# Side-chain changes in a nanobody directed at a DUF86 domain-containing protein

The target was a DUF86 domain-containing protein from an unclassified *Microbacterium*.

Target sequence: MTRAPRDRLLDMLASCDAIADHINRDDTDEGILFDALRMRLLEIGEAAKDLPTGLTDTEPEIPWSMIIRTRDRLAHHYFDTTHAIVFEAAHHEVPVLAQAVHRMLAVLDEA

Starting nanobody: QVQLVESGGGLVQPGRSLRLSCAASGYTFSNSYTAWYRQAPGKQRELVASIDPFGDTDYADSVKGRFTISRDNGKNTVYLQMNSLKPEDTAVYYCNVLARGYWGQGTQVTVSS

All structures and binding effects described here were predicted by computation, and none was measured.

## Round 1: Ala99→Trp + Gly101→Lys

Ala99→Trp + Gly101→Lys seemed to diminish predicted affinity, so the starting design remained the incumbent, or best design so far. In the binder's CDR3 loop, Ala99 had rested against target His92, while Gly101 had no regular partner. The variant could not be placed reliably on the target. Enlarging two small residues may have crowded the loop, but their effects were not separated.

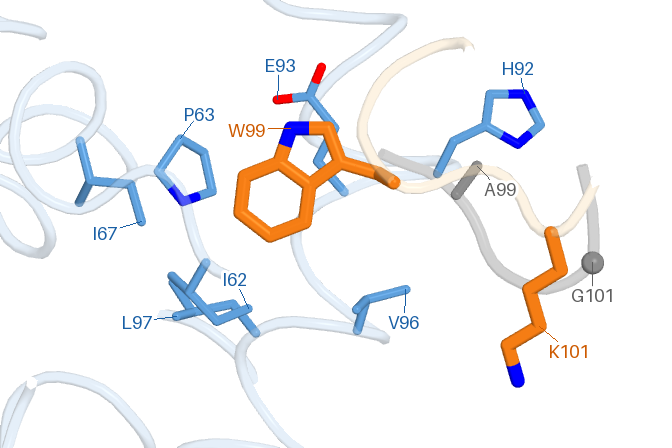
Ala99→Trp + Gly101→Lys near target His92, Glu93 and Val96, with old side chains gray, new ones orange and target residues blue. Only one of the repeated predictions is pictured each time, with dashes for its possible hydrogen bonds; the discussion ignores those that don't recur across predictions.

## Round 2: Asn31→Phe

Here is what Asn31→Phe did to the binder: it lowered predicted affinity, and was discarded. Asn31, in CDR1, had only grazed target Ala84, Ile85 and Glu88. With phenylalanine there, no dependable complex emerged. A large nonpolar ring may have been a poor neighbor for the target's charged Glu88.

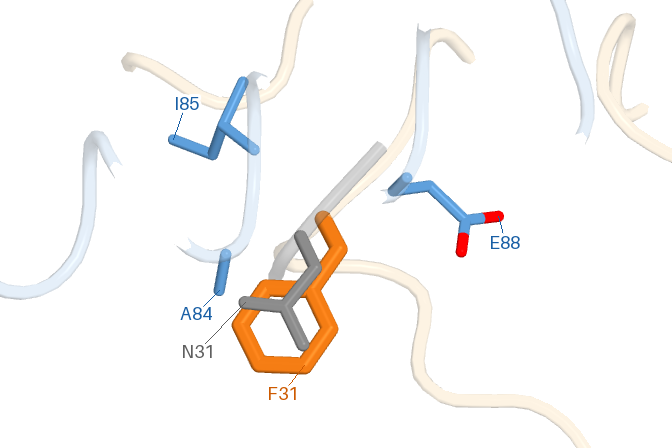
Asn31→Phe beside target Ala84, Ile85 and Glu88.

## Round 3: Pro53→Leu

The Pro53→Leu mutant was expected to bind far less avidly than the incumbent, which stayed. Pro53, in CDR2, had lain against target Ile85, and the mutant's position on the target was uncertain. Since leucine is also nonpolar, the loss suggested that proline's compact shape or its restraint of the backbone mattered.

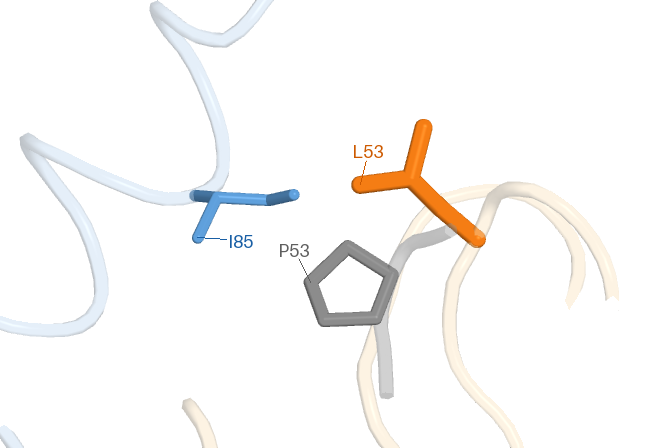
Pro53→Leu next to target Ile85.

## Round 4: Ile51→Leu + Phe54→Asn

The predicted binding outcome for Ile51→Leu + Phe54→Asn, relative to the incumbent, was a large loss, and both were dropped. In CDR2, Ile51 had scarcely reached target Met66, whereas Phe54 had pressed against target Arg73, His77 and Ile85. No convincing bound arrangement was found. Removal of the broad aromatic surface was the likelier cause, though it was not tested alone.

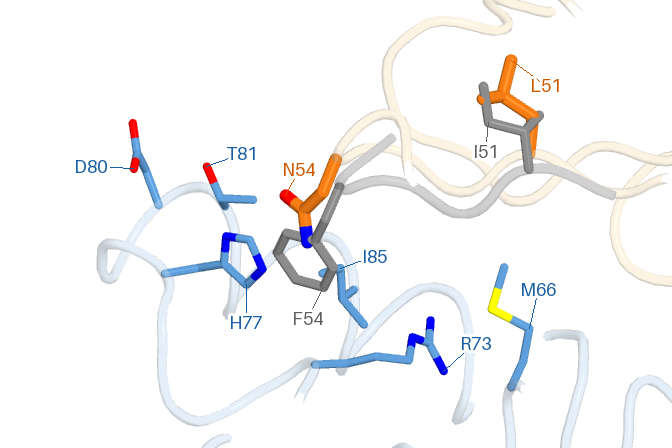
Ile51→Leu + Phe54→Asn with target Met66, Arg73, His77 and Ile85.

## Round 5: Asp52→Ile + Leu98→His

The computed effect of Asp52→Ile + Leu98→His on binding was about neutral, and the incumbent stood. In CDR2, Ile52 gave up the aspartate's salt bridge to target Arg73, while keeping contact with target Met66 and reaching Arg69. In CDR3, Leu98 had touched target Pro63 and Val96; His98 retained Pro63 and hydrogen-bonded to target Glu93 and the Glu61 backbone. These bonds, with others gained nearby, may have offset what was lost.

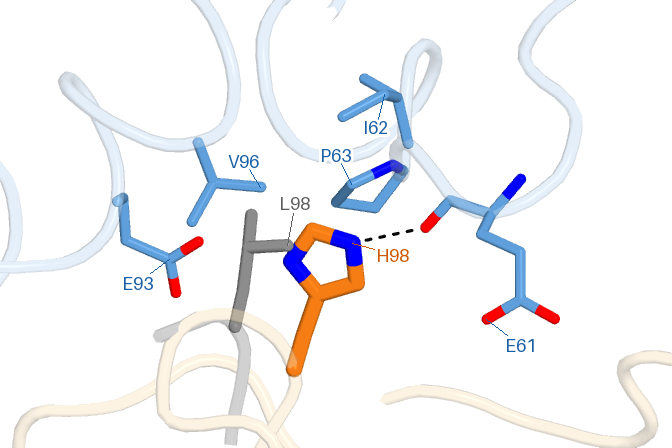
Leu98→His among target Glu61, Pro63, Glu93 and Val96.

## Round 6: Tyr27→Arg + Leu98→Asp

Tyr27→Arg + Leu98→Asp appeared to diminish predicted affinity sharply, and neither was kept. Tyr27 of CDR1 had hydrogen-bonded to target Glu88, and Leu98 had covered target Pro63 and Val96. The variant gave no trustworthy complex to inspect. A carboxylate would plausibly be unwelcome on that nonpolar patch, close to target Glu61 and Glu93, although Arg27 may have shared the blame.

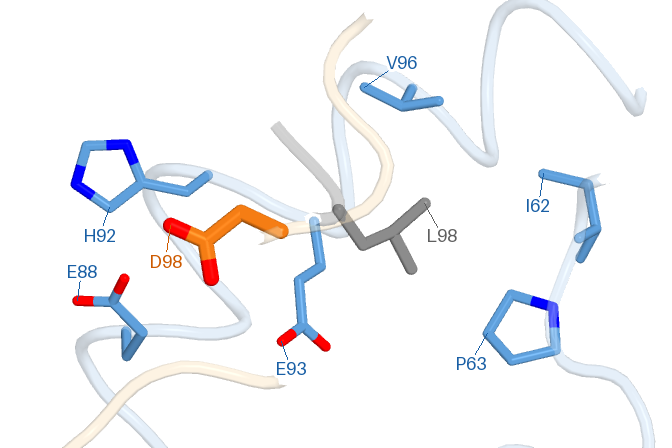
Leu98→Asp with target Pro63, Glu93 and Val96.

## Round 7: Tyr27→Asp

What Tyr27→Asp did was keep predicted affinity roughly unchanged, so the incumbent retained its tyrosine. Asp27 lost the hydrogen bond to target Glu88 and found no lasting partner. Binder Ser32, which had simply leaned on Glu88, now hydrogen-bonded to it. The tyrosine's bond thus looked dispensable or replaceable.

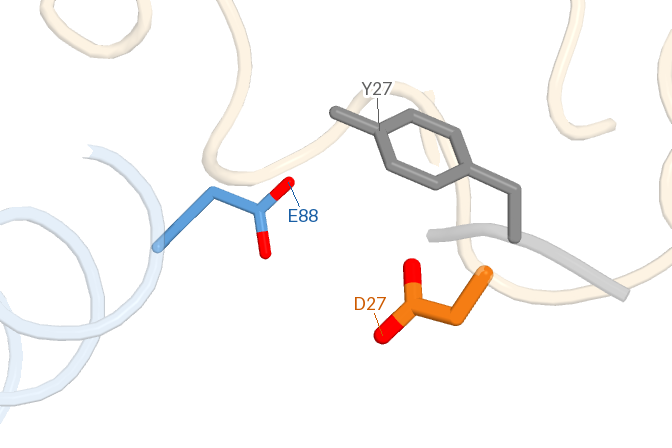
Tyr27→Asp and target Glu88.

## Round 8: Arg100→Gly

The Arg100→Gly mutant was predicted to bind more avidly than the incumbent, and replaced it. Arg100 of CDR3 had only brushed target His92, but Gly100 formed a hydrogen bond with it, backbone to backbone. Binder Asn31 also took over from Ser32 in resting against target Glu88. Glycine permits backbone angles that other residues resist, which probably let the loop approach the target helix.

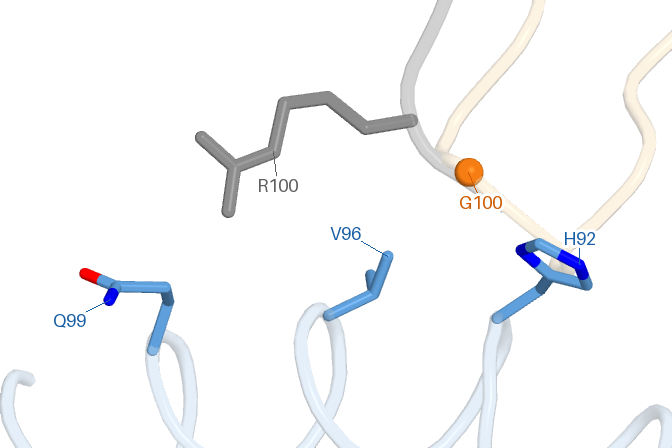
Arg100→Gly near target His92, Val96 and Gln99.

## Round 9: Tyr33→Ala + Gly101→Lys

Set against the incumbent, Tyr33→Ala + Gly101→Lys brought a large loss in predicted binding and was rejected. Tyr33 of CDR1 had contacted target Pro63, Met66 and Glu93 and hydrogen-bonded to Thr70. Alanine preserved only the Met66 contact and a bond from its own backbone to Glu93.

Lys101 hydrogen-bonded to target His92 and lay against Val96, which glycine had hardly reached. Elsewhere, however, the losses included the salt bridge from binder Asp56 to target Arg73. An underfilled site at position 33 was a reasonable explanation, but Lys101 had also featured in an earlier losing pair.

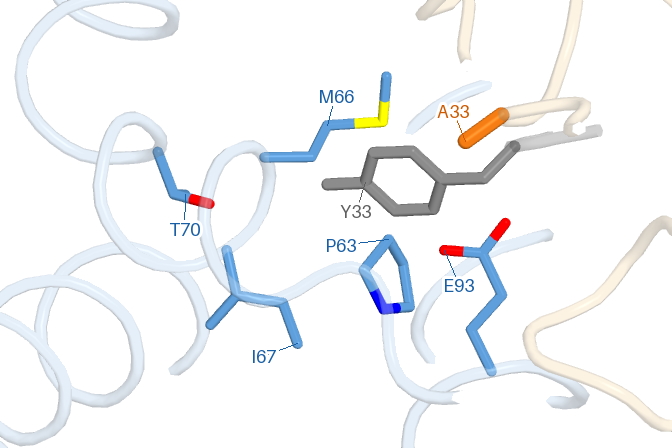
Tyr33→Ala facing target Pro63, Met66, Thr70 and Glu93.

## Round 10: Pro53→Leu + Asp56→Asn

The modelled effect of Pro53→Leu + Asp56→Asn on binding was strongly negative, and the incumbent held. In CDR2, Pro53 had met target Ile85, and Asp56 had formed salt bridges with target Arg69 and Arg73, which neutral asparagine cannot do. The variant's binding geometry was unresolved. Because Pro53→Leu had been very damaging alone, the cost of removing the charge remained unknown.

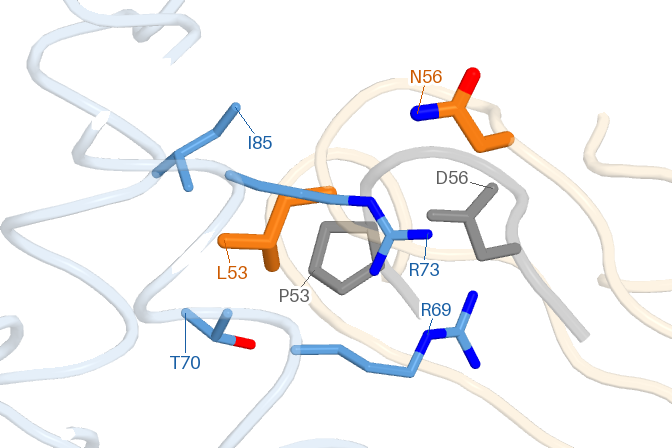
Pro53→Leu + Asp56→Asn with target Arg69, Arg73 and Ile85.

## Round 11: Ser32→Val + Gly100→Phe

Ser32→Val + Gly100→Phe seemed to weaken predicted affinity and was set aside. Ser32 had hydrogen-bonded to target Glu93; valine, having no hydroxyl, settled against target Glu88 instead. Phe100 lost the glycine's backbone bond to target His92 and made no persistent contact in return. Either missing hydrogen bond could have accounted for the decline.

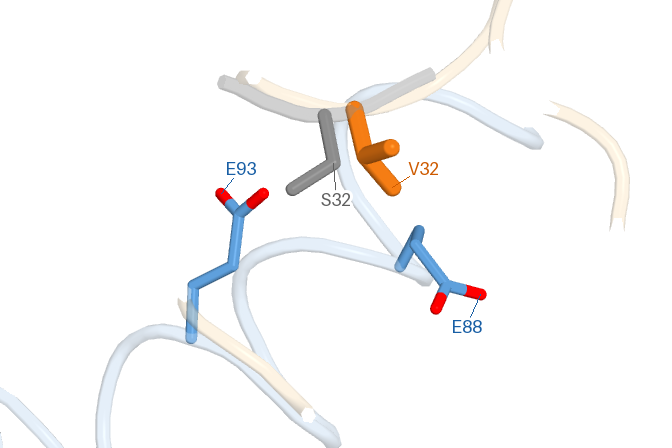
Ser32→Val near target Glu88 and Glu93.

## Round 12: Tyr33→Ile + Ile51→Met

Here is what Tyr33→Ile + Ile51→Met did: it raised predicted affinity, giving a new incumbent. Ile33 surrendered the tyrosine's hydrogen bond to target Thr70 but kept the backbone bond to Glu93, and it nestled among target Pro63, Met66 and now Ile67. Met51, like its predecessor, only skimmed target Met66. In the binder's framework, Gln44 gained contact with target Pro60, and Leu47 with Pro63.

A branched hydrocarbon at position 33 plausibly suited this nonpolar patch, offering bulk that alanine lacked. The contacts pointed to Ile33, though neither change was isolated.

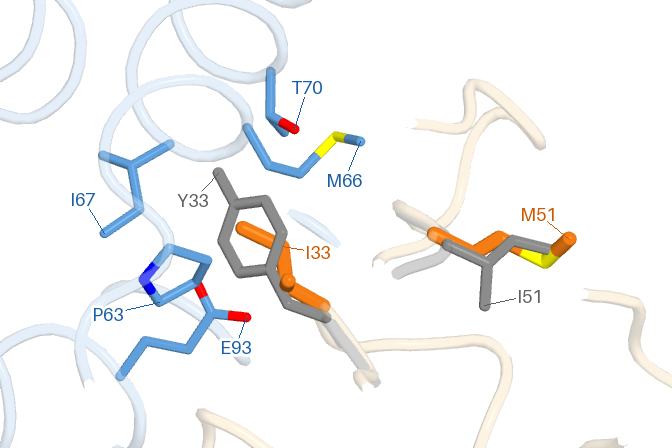
Tyr33→Ile + Ile51→Met with target Pro63, Met66, Ile67 and Thr70.

## Round 13: Met51→Ile + Asp52→His

The Met51→Ile + Asp52→His mutant was expected to bind more avidly than the incumbent, and was carried forward. Position 51 regained its original residue and stayed marginal to target Met66. Asp52 had touched target Met66 and Thr70 and hydrogen-bonded to the latter. His52 did the same, while also reaching target Arg69 and bonding to the Thr70 backbone.

Binder Asp56 gained a salt bridge to Arg69, although some contacts lapsed, including that of Ile33 with target Ile67. Histidine's combination of a flat ring and hydrogen-bonding nitrogens probably helped, but the reversion could also have contributed.

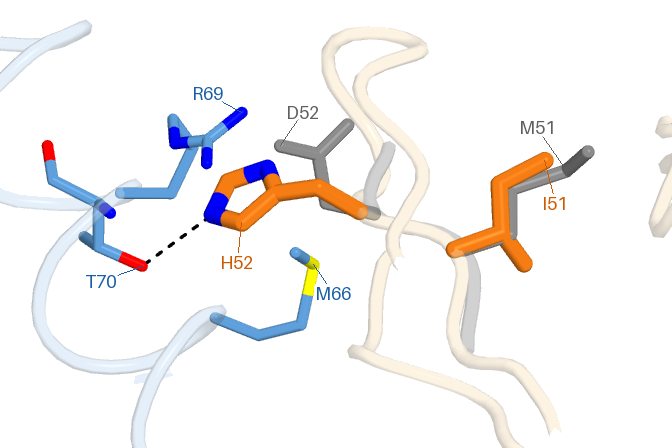
Met51→Ile + Asp52→His beside target Met66, Arg69 and Thr70.

## Round 14: Pro53→Phe

For Pro53→Phe, the predicted binding outcome was a large loss against the incumbent, so proline stayed. Phe53 maintained contact with target Ile85 and added Thr70, but its binder neighbor Phe54 came away from target Leu74 and Ile85. Together with the leucine result, this suggested that proline shaped the loop so that Phe54 could seat itself.

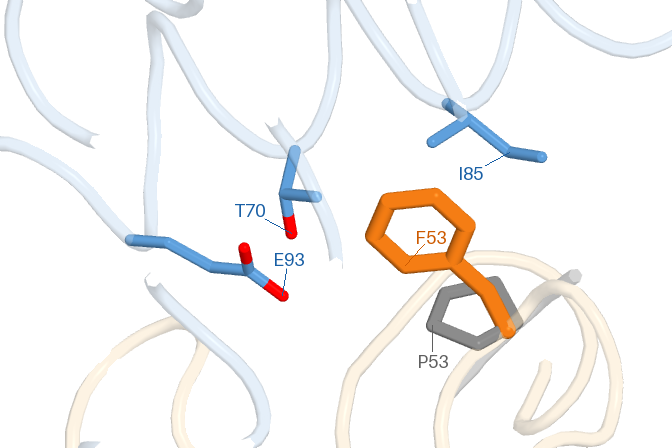
Pro53→Phe with target Thr70, Ile85 and Glu93.

## Round 15: His52→Asp + Ala99→Gly

The predicted effect of His52→Asp + Ala99→Gly on binding was negative, and the pair was dropped. Asp52 still touched target Met66 and hydrogen-bonded to Thr70, but lost the Arg69 contact and the bond to the Thr70 backbone. The salt bridge from binder Asp56 to Arg69 went too. Ala99 had sat against target Glu88 and His92, whereas glycine made only glancing contacts. Both changes may have loosened the fit.

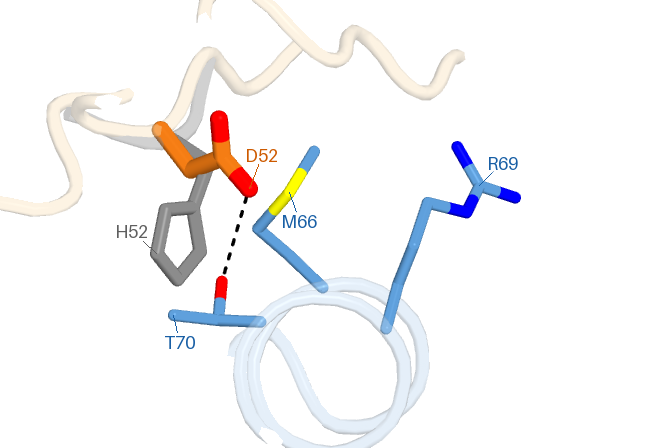
His52→Asp alongside target Met66, Arg69 and Thr70.

## Round 16: Ser50→Trp

Ser50→Trp appeared to reduce predicted affinity greatly and was not adopted. Ser50 of CDR2 had abutted target Met66. Tryptophan kept that contact, hydrogen-bonded to target Ser65 and lay against Arg69. Meanwhile, binder His52 and Asp56 lost their respective contact and salt bridge with Arg69. The bulky indole apparently displaced interactions worth more than those it supplied.

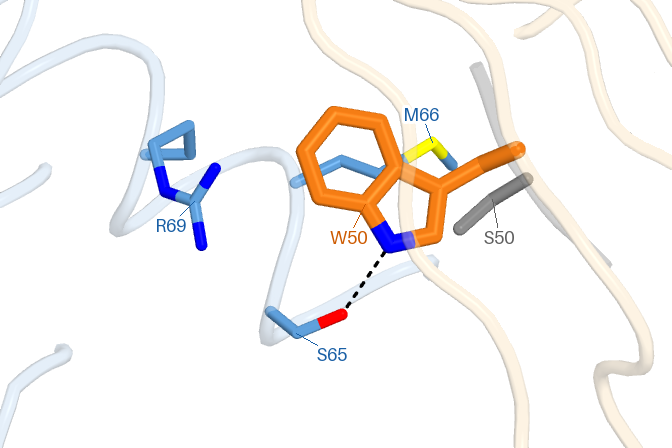
Ser50→Trp near target Ser65, Met66 and Arg69.

## Round 17: Leu98→Phe

Leu98→Phe left the binder's predicted affinity about where it was, and leucine was retained. Phenylalanine preserved the contacts with target Pro63, Glu93 and Val96 and extended to Ile62 and Ile67. The site seemed to have room for a ring, but the contacts did not explain why broader coverage brought no gain.

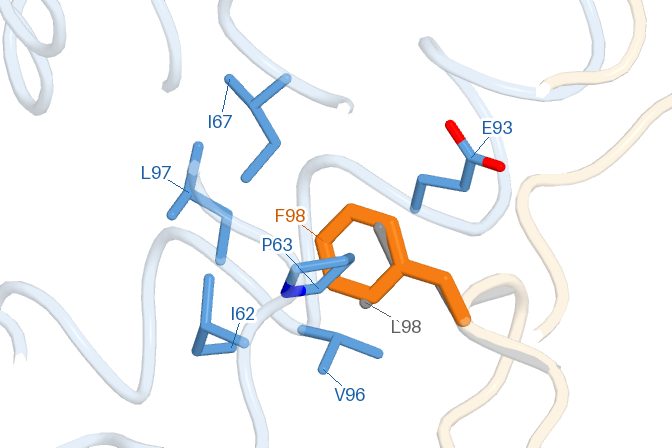
Leu98→Phe among target Ile62, Pro63, Ile67, Glu93 and Val96.

## Round 18: Ser32→Arg + His52→Val

The Ser32→Arg + His52→Val mutant was predicted to bind far less avidly than the incumbent, and was rejected. Arg32 traded the serine's hydrogen bond to target Glu93 for a salt bridge with Glu88. Val52 touched only target Met66, losing Arg69 and all of histidine's interactions with Thr70, and binder Asp56 again lost its bridge to Arg69. The new ion pair evidently did not compensate, although the damage could not be assigned to one change.

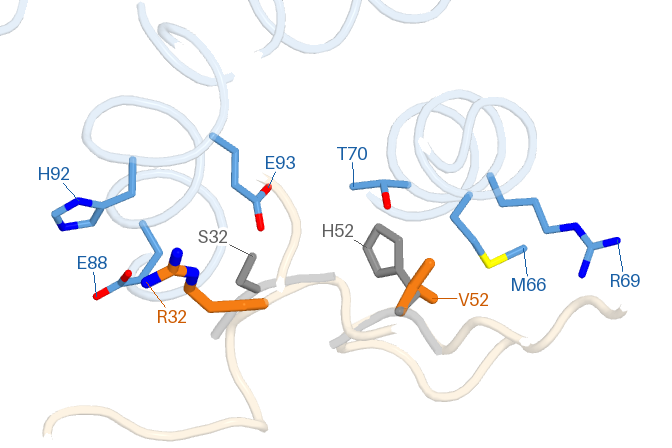
Ser32→Arg + His52→Val with target Met66, Arg69, Thr70, Glu88 and Glu93.

## The resulting design

The best design overall came from round 13. It differed from the start by Tyr33→Ile + Asp52→His + Arg100→Gly, was predicted to bind far better, and had a confidently modelled interface.

Final nanobody: QVQLVESGGGLVQPGRSLRLSCAASGYTFSNSITAWYRQAPGKQRELVASIHPFGDTDYADSVKGRFTISRDNGKNTVYLQMNSLKPEDTAVYYCNVLAGGYWGQGTQVTVSS

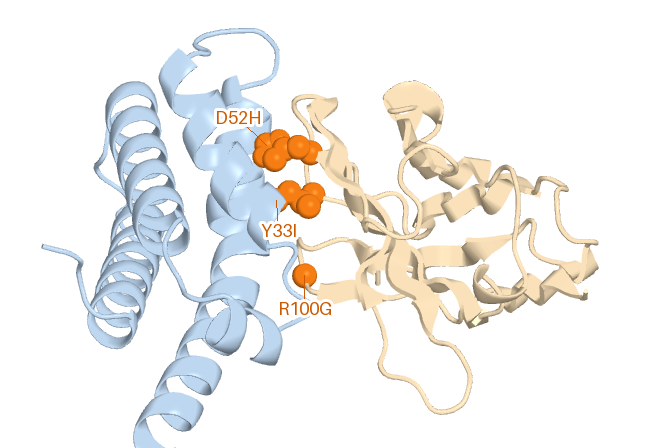
The whole final complex, with the target pale blue, the binder pale orange and side chains that differ from the start as orange spheres.

## What the target asked of a binder

Around target Pro63, Met66 and Val96, the predictions favored medium-sized nonpolar side chains: isoleucine at binder position 33 and leucine at 98, where phenylalanine did about as well. Beside target His92, they favored small residues, with Ala99 supplying contact and Gly100 a backbone hydrogen bond. Binder Ser32 offered a small polar partner to target Glu93, while the untested framework residues Tyr37, Arg45 and Trp103 engaged target Glu61.

In CDR2, the preferred arrangement combined a small Ser50, a His52 that hydrogen-bonded to target Thr70, and an acidic Asp56 paired with target Arg69 and Arg73. The binder's rigid Pro53 and aromatic Phe54 together covered target Ile85.

The predictions argued most directly against replacing Pro53 or placing large aromatics at binder positions 31 and 50. Paired changes also cast doubt on alanine at 33, asparagine at 54, aspartate at 98 and added bulk at 99 to 101. New contacts tended not to improve predicted binding when they cost neighboring residues their own.